Client: How does a nanobody grip a mostly helical patch where leucines and a tyrosine lie among charged and polar side chains? My target is an ArsR family transcriptional regulator.

Target sequence: MLRQWANSVVRIETEKRRLEILEYLLGTPGYEAAASLLRLNCQRLGVPSTMDQTIAALQWLEEQELITVRRHADEIIARITLDGREVADGTRTVPGVMRPDP

Starting nanobody: QVQLQESGGGLVQPGGSLRLSCAASGFTFSSLWMYWVRQAPEKGLEWVSVIDDSGGSTFYADSVKGRFTVSRDNAKNTLYLQMNSLKPEDAAQYYCAKEREGSGNMFLDVRGQGTQVTVSS

The two are predicted to dock like this:
Amino acid sequence: MLRQWANSVVRIETEKRRLEILEYLLGTPGYEAAASLLRLNCQRLGVPSTMDQTIAALQWLEEQELITVRRHADEIIARITLDGREVADGTRTVPGVMRPDP
Amino acid sequence: QVQLQESGGGLVQPGGSLRLSCAASGFTFSSLWMYWVRQAPEKGLEWVSVIDDSGGSTFYADSVKGRFTVSRDNAKNTLYLQMNSLKPEDAAQYYCAKEREGSGNMFLDVRGQGTQVTVSS
């Protein structure tokens, strides 16, 4: 019972981190941002995030084709795709990403 | 009317220094996080620095850590960027940005024309 609750908390945080990344990219001019800034935004929004957790979220989102990533000056830069924009604004639901509030 | 006006750019040699200013009006400057971002030709906007509303916390992109210092004077509604040890890769149009109100996110609201920093040998 307690293990099921702990797994649910981890899943909620993971799904919220993914959503917060997509929402930030959608709201940012140019639709891209550095992973270090994405981490900082997640922490400000109350989702504790290490850099490793942030990178893992970016890798997962890229596997779902919701973002693309590139490297620049030792930074990882994420850019939201058209599909990712639909998830971020709530038009489309993808398992593993928290649904945005209306 | 929200206004952000950048100044202080110019031509400098590698290793040189510049101090950028951003004059803000039309919003409660002291209640918002502020940013410096830059754009080089053929590149998207790159974040440079973030400072919280009081100036108590500052954050820097890895490419500028140790060389740039962001600060603010809330009494003068002014944001600053001290840039030391400038490199050719720092050449860009520099913009200040405020956070977009109401969401809690660090969304960027860029309003000014920017100021050009050129680094030449």

Consultant: It has to cover nonpolar surface while giving the polar groups partners. Every binding verdict here, like every structure, comes from computation rather than experiment. Numbering is sequential along each chain, not by an antibody scheme. Each design is compared with the parent, meaning the best so far.

Client: In the binder's CDR1, Trp33 rests against target Arg44. What does the replacement W33M do?

Consultant: Predicted affinity is far lower, and no reliable bound arrangement emerges. Methionine probably cannot match the flat aromatic face that tryptophan offers an arginine.

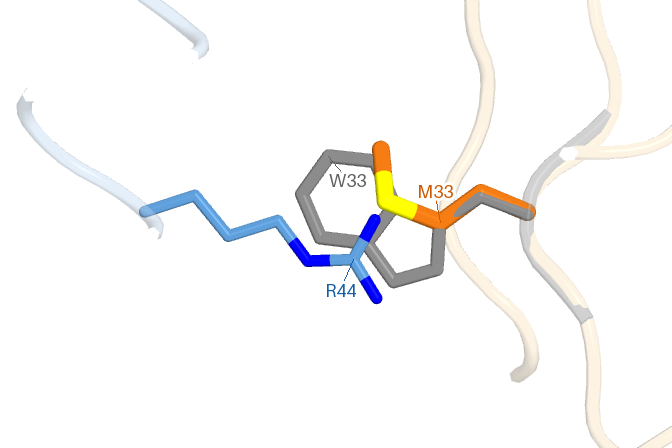
W33M overlaid on the parent's pose near target Arg44, with the old side chain gray, the new one orange and target residues blue. Throughout, dashed lines are the polar contacts of just the one model drawn; some don't hold up in repeat predictions, and the text doesn't count them.

Client: What about W33F, F59Y and N105F together? Besides Trp33's contact, Phe59 in CDR2 meets target Leu40, while Asn105 in CDR3 hydrogen-bonds to target Asn41 and touches Leu45.

Consultant: This is a much poorer predicted binder, with no dependable pose. A smaller ring at 33 or a lost hydrogen bond could matter, but the replacements cannot be separated.

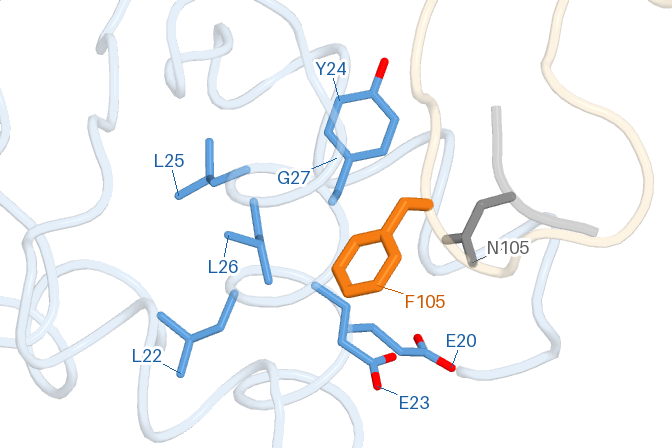
N105F on the parent's pose, with target Glu20 and Leu22 through Gly27.

Client: And W33K, N105M and M106F? Met106, in CDR3, lies against target Leu40, Asn41 and Arg44, and its backbone hydrogen-bonds to Tyr24 and Asn41.

Consultant: The combination is expected to reduce affinity greatly, leaving the binding mode uncertain. Lysine may repel target Arg44, though any of the three could contribute.

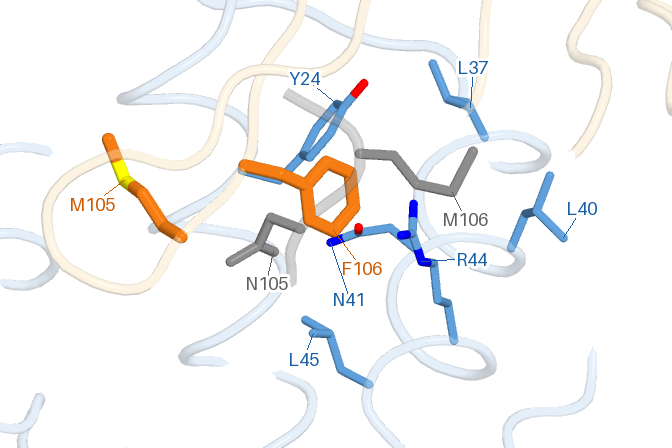
M106F and N105M on the parent's pose, near target Leu40, Asn41 and Arg44.

Client: Does M106S alone, at that same contact, fare differently?

Consultant: Predicted affinity is again far lower, with no trustworthy complex. Serine retains the backbone groups, which suggests that methionine's long nonpolar side chain matters in itself.

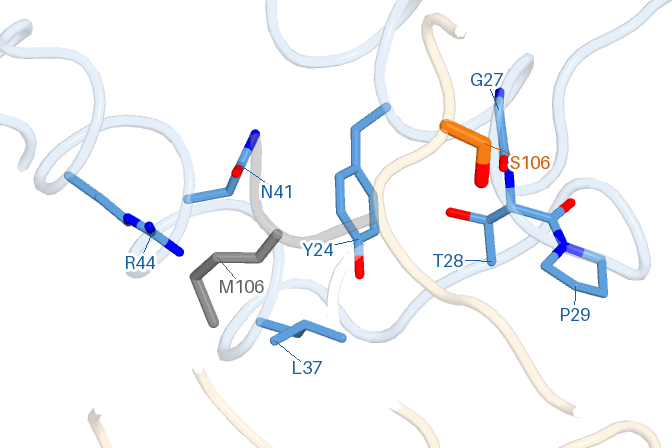
M106S on the parent's pose, near target Tyr24, Asn41 and Arg44.

Client: Phe107 in CDR3 covers target Glu23, Tyr24 and Gly27. How does F107L compare?

Consultant: It makes a far poorer predicted binder, whose placement is unclear. Glycine leaves the helix backbone exposed, and a flat ring probably covers that surface better than branched leucine.

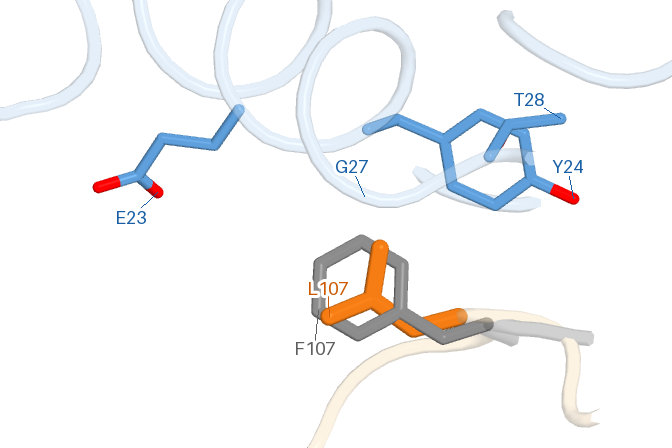
F107L beside target Glu23, Tyr24, Gly27 and Thr28.

Client: Glu99 in CDR3 forms a salt bridge with target Arg44. What happens with E99Q?

Consultant: Predicted affinity is much lower, and no pose is convincing. Glutamine has nearly the same shape, so the missing charge is the likely cause.

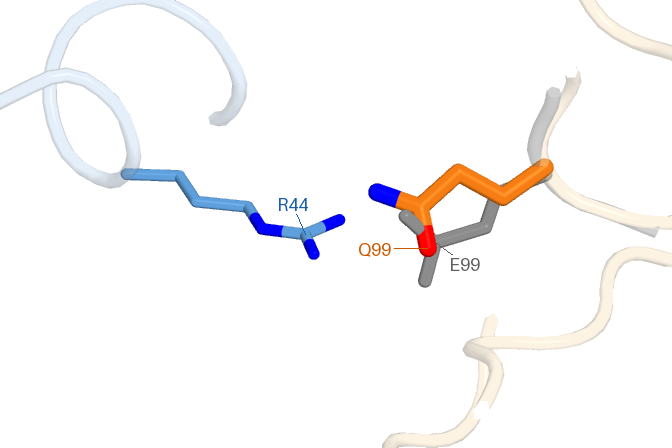
E99Q on the parent's pose, with target Arg44.

Client: And E99D, at the same salt bridge?

Consultant: That too is expected to reduce affinity sharply, with no secure pose. Aspartate keeps the charge but is one carbon shorter, so reach seems to matter as well.

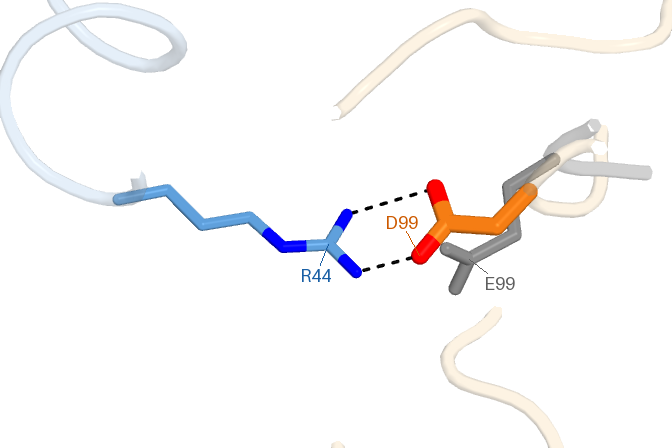
E99D beside target Arg44.

Client: Gly104 in CDR3 only grazes target Arg44 and Leu45. What does G104F give?

Consultant: A poorer predicted binder, though the loss is less severe. Its contacts are uncertain; a rigid ring may fit awkwardly here.

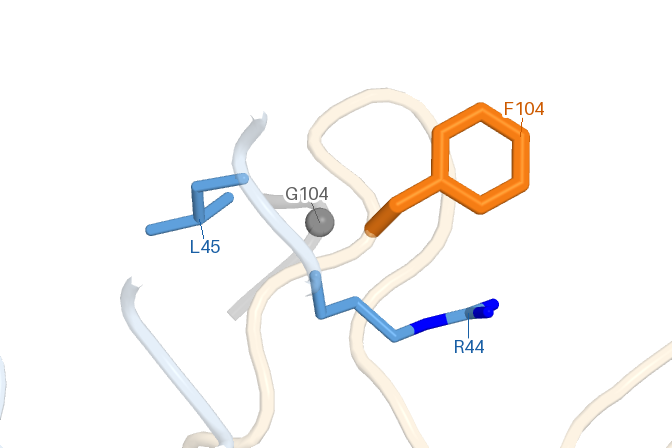
G104F beside target Arg44 and Leu45.

Client: Suppose W33D, G104L and M106L come together, all at positions bordering target Arg44?

Consultant: Predicted affinity is far lower, without a credible complex. An acid near the arginine apparently cannot make up for the altered packing, but no single replacement can be blamed.

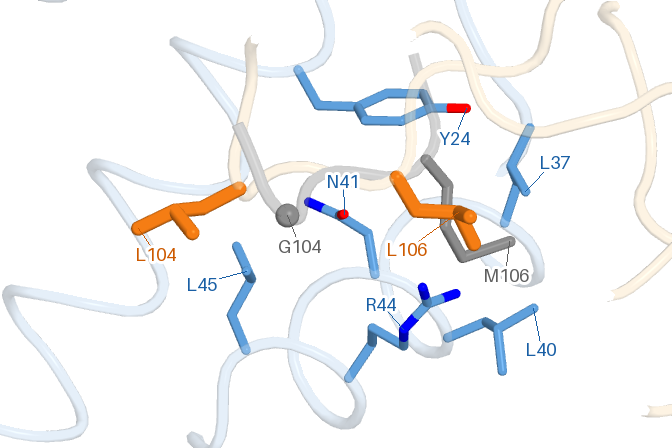
M106L and G104L near target Leu40, Asn41, Arg44 and Leu45.

Client: How about V50T, E99A and M106F? Val50 in CDR2 brushes target Leu37, and the other two positions engage Arg44.

Consultant: Expect a large reduction in affinity; the pose is unresolved. Removing the salt bridge could be enough, judging from E99Q, so this says little about threonine.

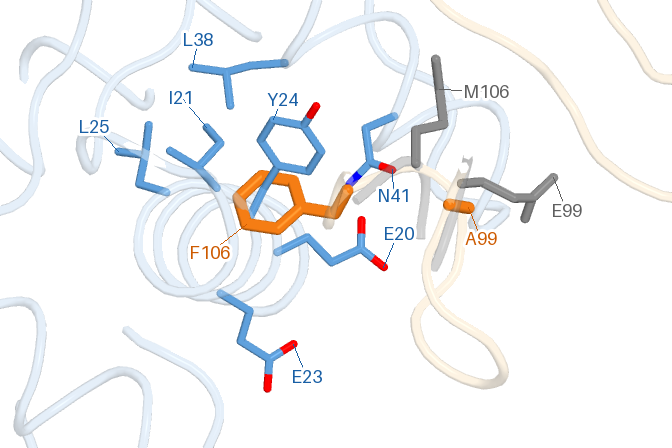
M106F and E99A on the parent's pose, near target Glu23, Tyr24 and Asn41.

Client: What of S57N, G104R and F107W? Ser57 in CDR2 has no consistent target contact, Gly104 skims target Arg44 and Leu45, and Phe107 covers the patch around Gly27.

Consultant: Predicted affinity is higher, and this design becomes the parent. Trp107 lies on target Tyr24 and Gly27 and hydrogen-bonds to the Tyr24 backbone. Arg104 makes only glancing contacts, Asn57 makes no steady ones, and binder Asn105 loses its packing against target Leu45. The new hydrogen bond is a plausible contributor, but the credit belongs to the trio.

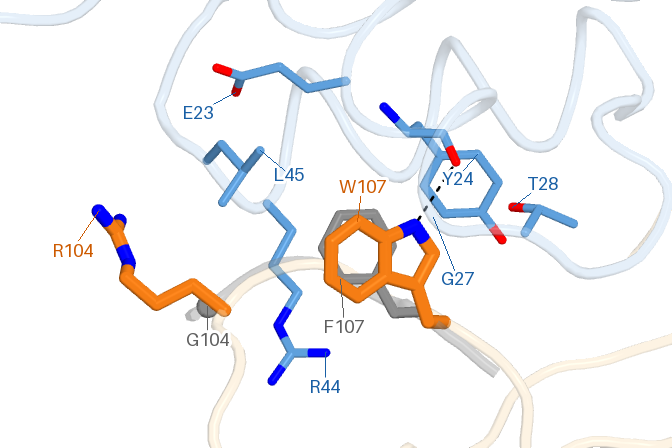
F107W and G104R near target Tyr24, Gly27, Arg44 and Leu45.

Client: With Trp107 bonded to the backbone of target Tyr24, what does W107Y do?

Consultant: It is expected to enhance affinity and is carried forward. Tyr107 hydrogen-bonds to the backbone of target Glu23 instead, and contacts Thr28 as well as Tyr24 and Gly27. A donor at the ring's tip may suit this stretch of helix better.

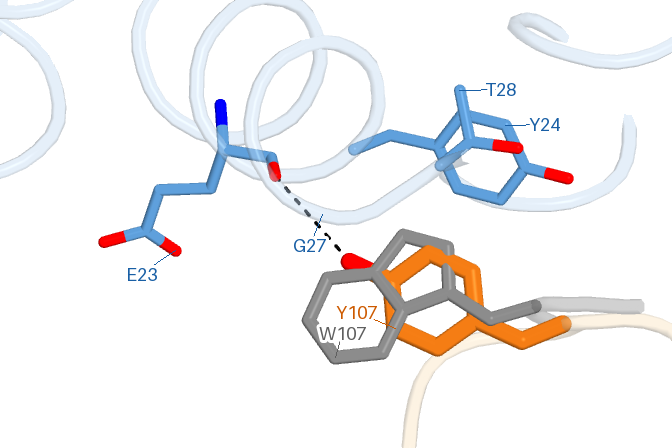
W107Y beside target Glu23, Tyr24, Gly27 and Thr28.

Client: And Y107L, on that same patch?

Consultant: Predicted affinity is far lower, with no well-defined pose, so tyrosine stays. Leucine lacks both ring and donor; since it also falls short of phenylalanine, the ring probably matters in its own right.

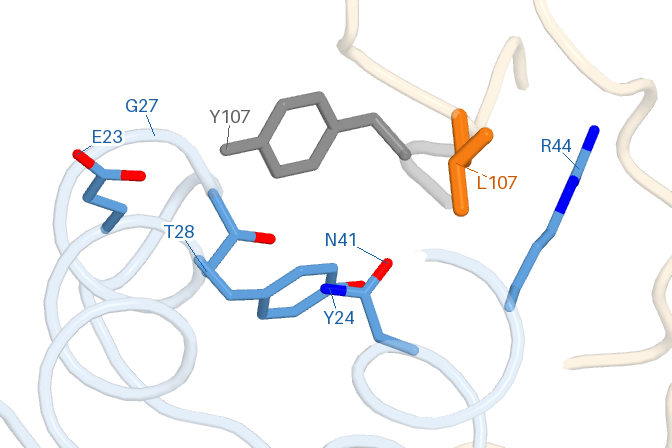
Y107L on the parent's pose, near target Glu23, Tyr24, Gly27 and Thr28.

Client: Leu108 in CDR3 lightly touches target Tyr24. How does L108I fare?

Consultant: It is a better predicted binder and the new parent. Ile108 just reaches target Leu37. Such faint contacts do not explain the gain, though branching nearer the backbone might steady the loop.

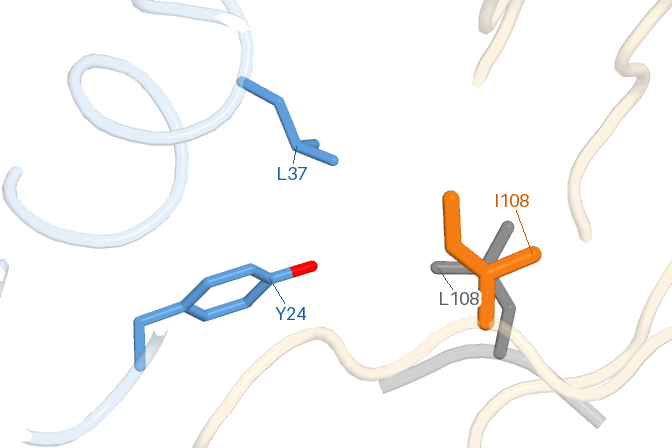
L108I with target Tyr24 and Leu37.

Client: From that light contact with target Leu37, where does I108F lead?

Consultant: Predicted affinity is about the same, so isoleucine remains. Phe108 grazes target Tyr24 and Leu37. Binder Asp62 gains a backbone hydrogen bond to target Glu75, but their like charges come close. Meanwhile, binder Arg100 loses its hydrogen bond to the target Gly27 backbone, and Asn105 its packing against target Asn41. These shifts may cancel out.

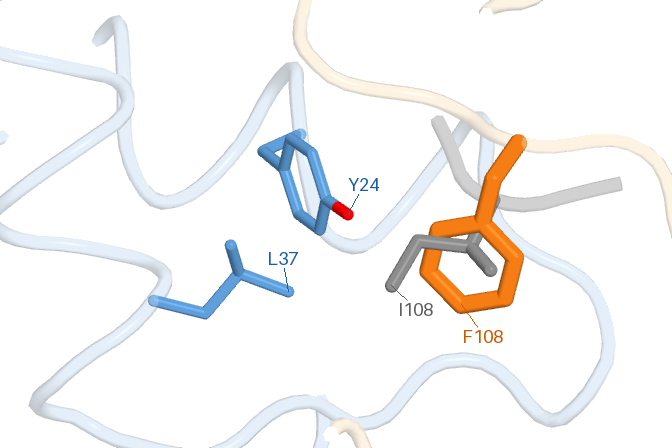
I108F with target Tyr24 and Leu37.

Client: Trp33 still rests against target Arg44. What about W33Q?

Consultant: The result is a far poorer predicted binder with no settled placement. A polar amide seems no better a substitute for the ring than methionine is.

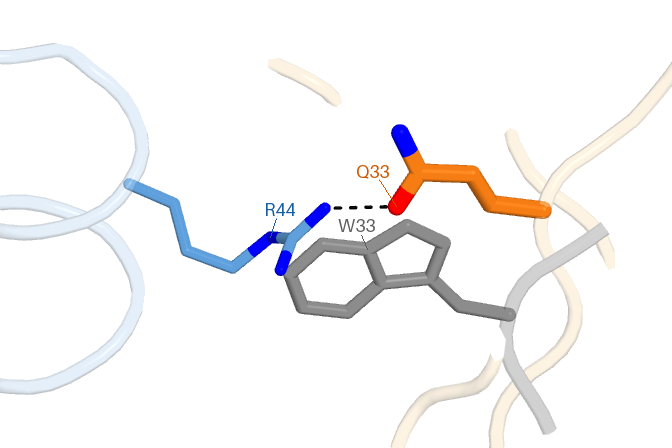
W33Q beside target Arg44.

Client: In this parent, Val50 sits at the edge of target Leu40. What does V50I do?

Consultant: Predicted affinity is higher, and the replacement is kept. Ile50 lightly contacts both target Leu37 and Leu40. Its extra carbon may fill a little nonpolar space, although the contacts are thin evidence.

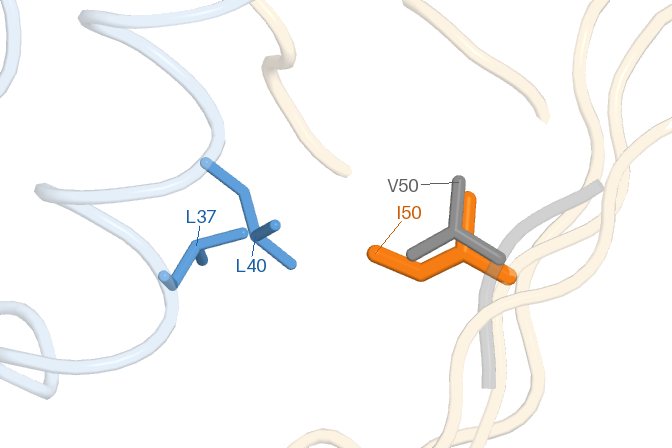
V50I with target Leu37 and Leu40.

Client: Glu99 still pairs with target Arg44. How does E99Q fare in this background?

Consultant: Once more it is expected to reduce affinity greatly, and no reliable complex appears. The gains elsewhere apparently cannot stand in for the salt bridge.

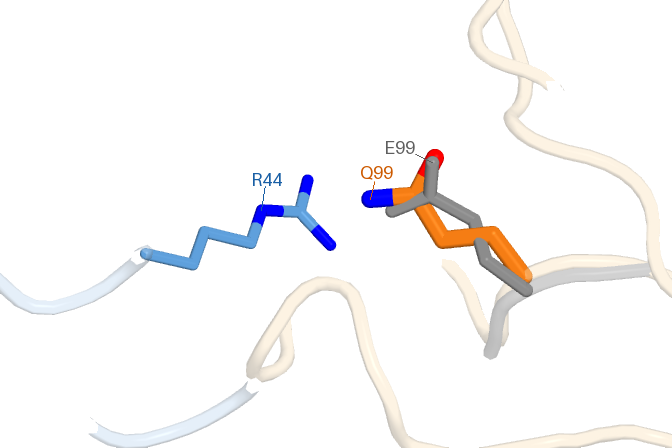
E99Q on the current parent's pose, with target Arg44.

Client: Asn105 now nestles against target Tyr24 and Asn41, hydrogen-bonding to the latter. What about N105Y?

Consultant: Predicted affinity is lower, so asparagine stays. Tyr105 contacts target Glu20, Glu23, Tyr24 and Leu45 and hydrogen-bonds to Glu23, but the bond to Asn41 is gone. Wider contact seems not to repay the loss of a small, well-placed amide.

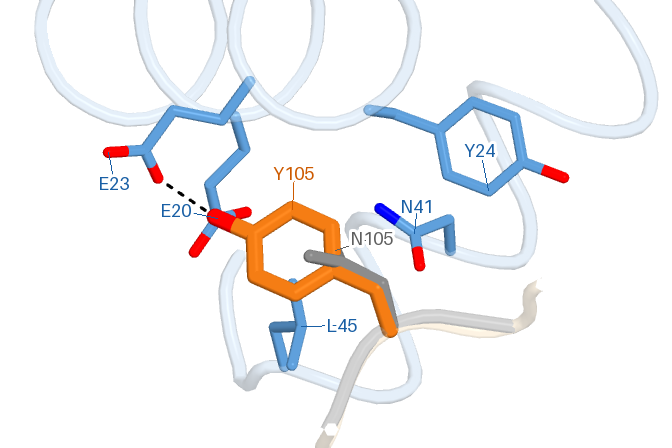
N105Y among target Glu20, Glu23, Tyr24, Asn41 and Leu45.

Client: Which design comes out best overall?

Consultant: The one carrying V50I, S57N, G104R, F107Y and L108I. Its predicted affinity is far higher than the starting nanobody's, and its interface is modelled with confidence.

Final sequence: QVQLQESGGGLVQPGGSLRLSCAASGFTFSSLWMYWVRQAPEKGLEWVSIIDDSGGNTFYADSVKGRFTVSRDNAKNTLYLQMNSLKPEDAAQYYCAKEREGSRNMYIDVRGQGTQVTVSS

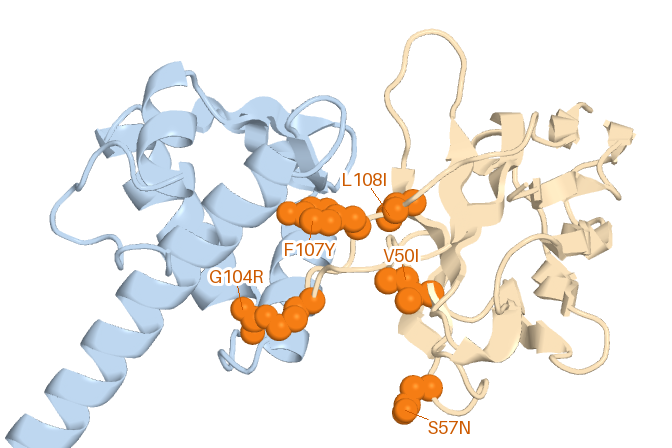
The whole final complex, with the target pale blue, the binder pale orange and side chains that differ from the start as orange spheres.

Client: So what does this target want from a binder?

Consultant: The predictions favor surrounding target Arg44 with a broad ring at Trp33, a full-length acid at Glu99 and a flexible nonpolar chain at Met106. Against target Tyr24 and Gly27, binder position 107 does best with an aromatic ring that can hydrogen-bond to the backbone, especially tyrosine. The small amide of Asn105 suits target Asn41.

Around that core, isoleucine is favored at binder positions 50 and 108, and Arg104 fits against target Leu45, though its own benefit is not isolated. Binder Trp47 and Phe59 together cover target Ser36, Leu37 and Leu40, Arg100 bonds to the target Gly27 backbone, and Lys43 meets target His72, but none of these four is varied alone.

The predictions argue against neutralizing or shortening the binder's Glu99, giving up the rings at 33 or 107, shrinking Met106 to serine, or placing phenylalanine at 104 or tyrosine at 105.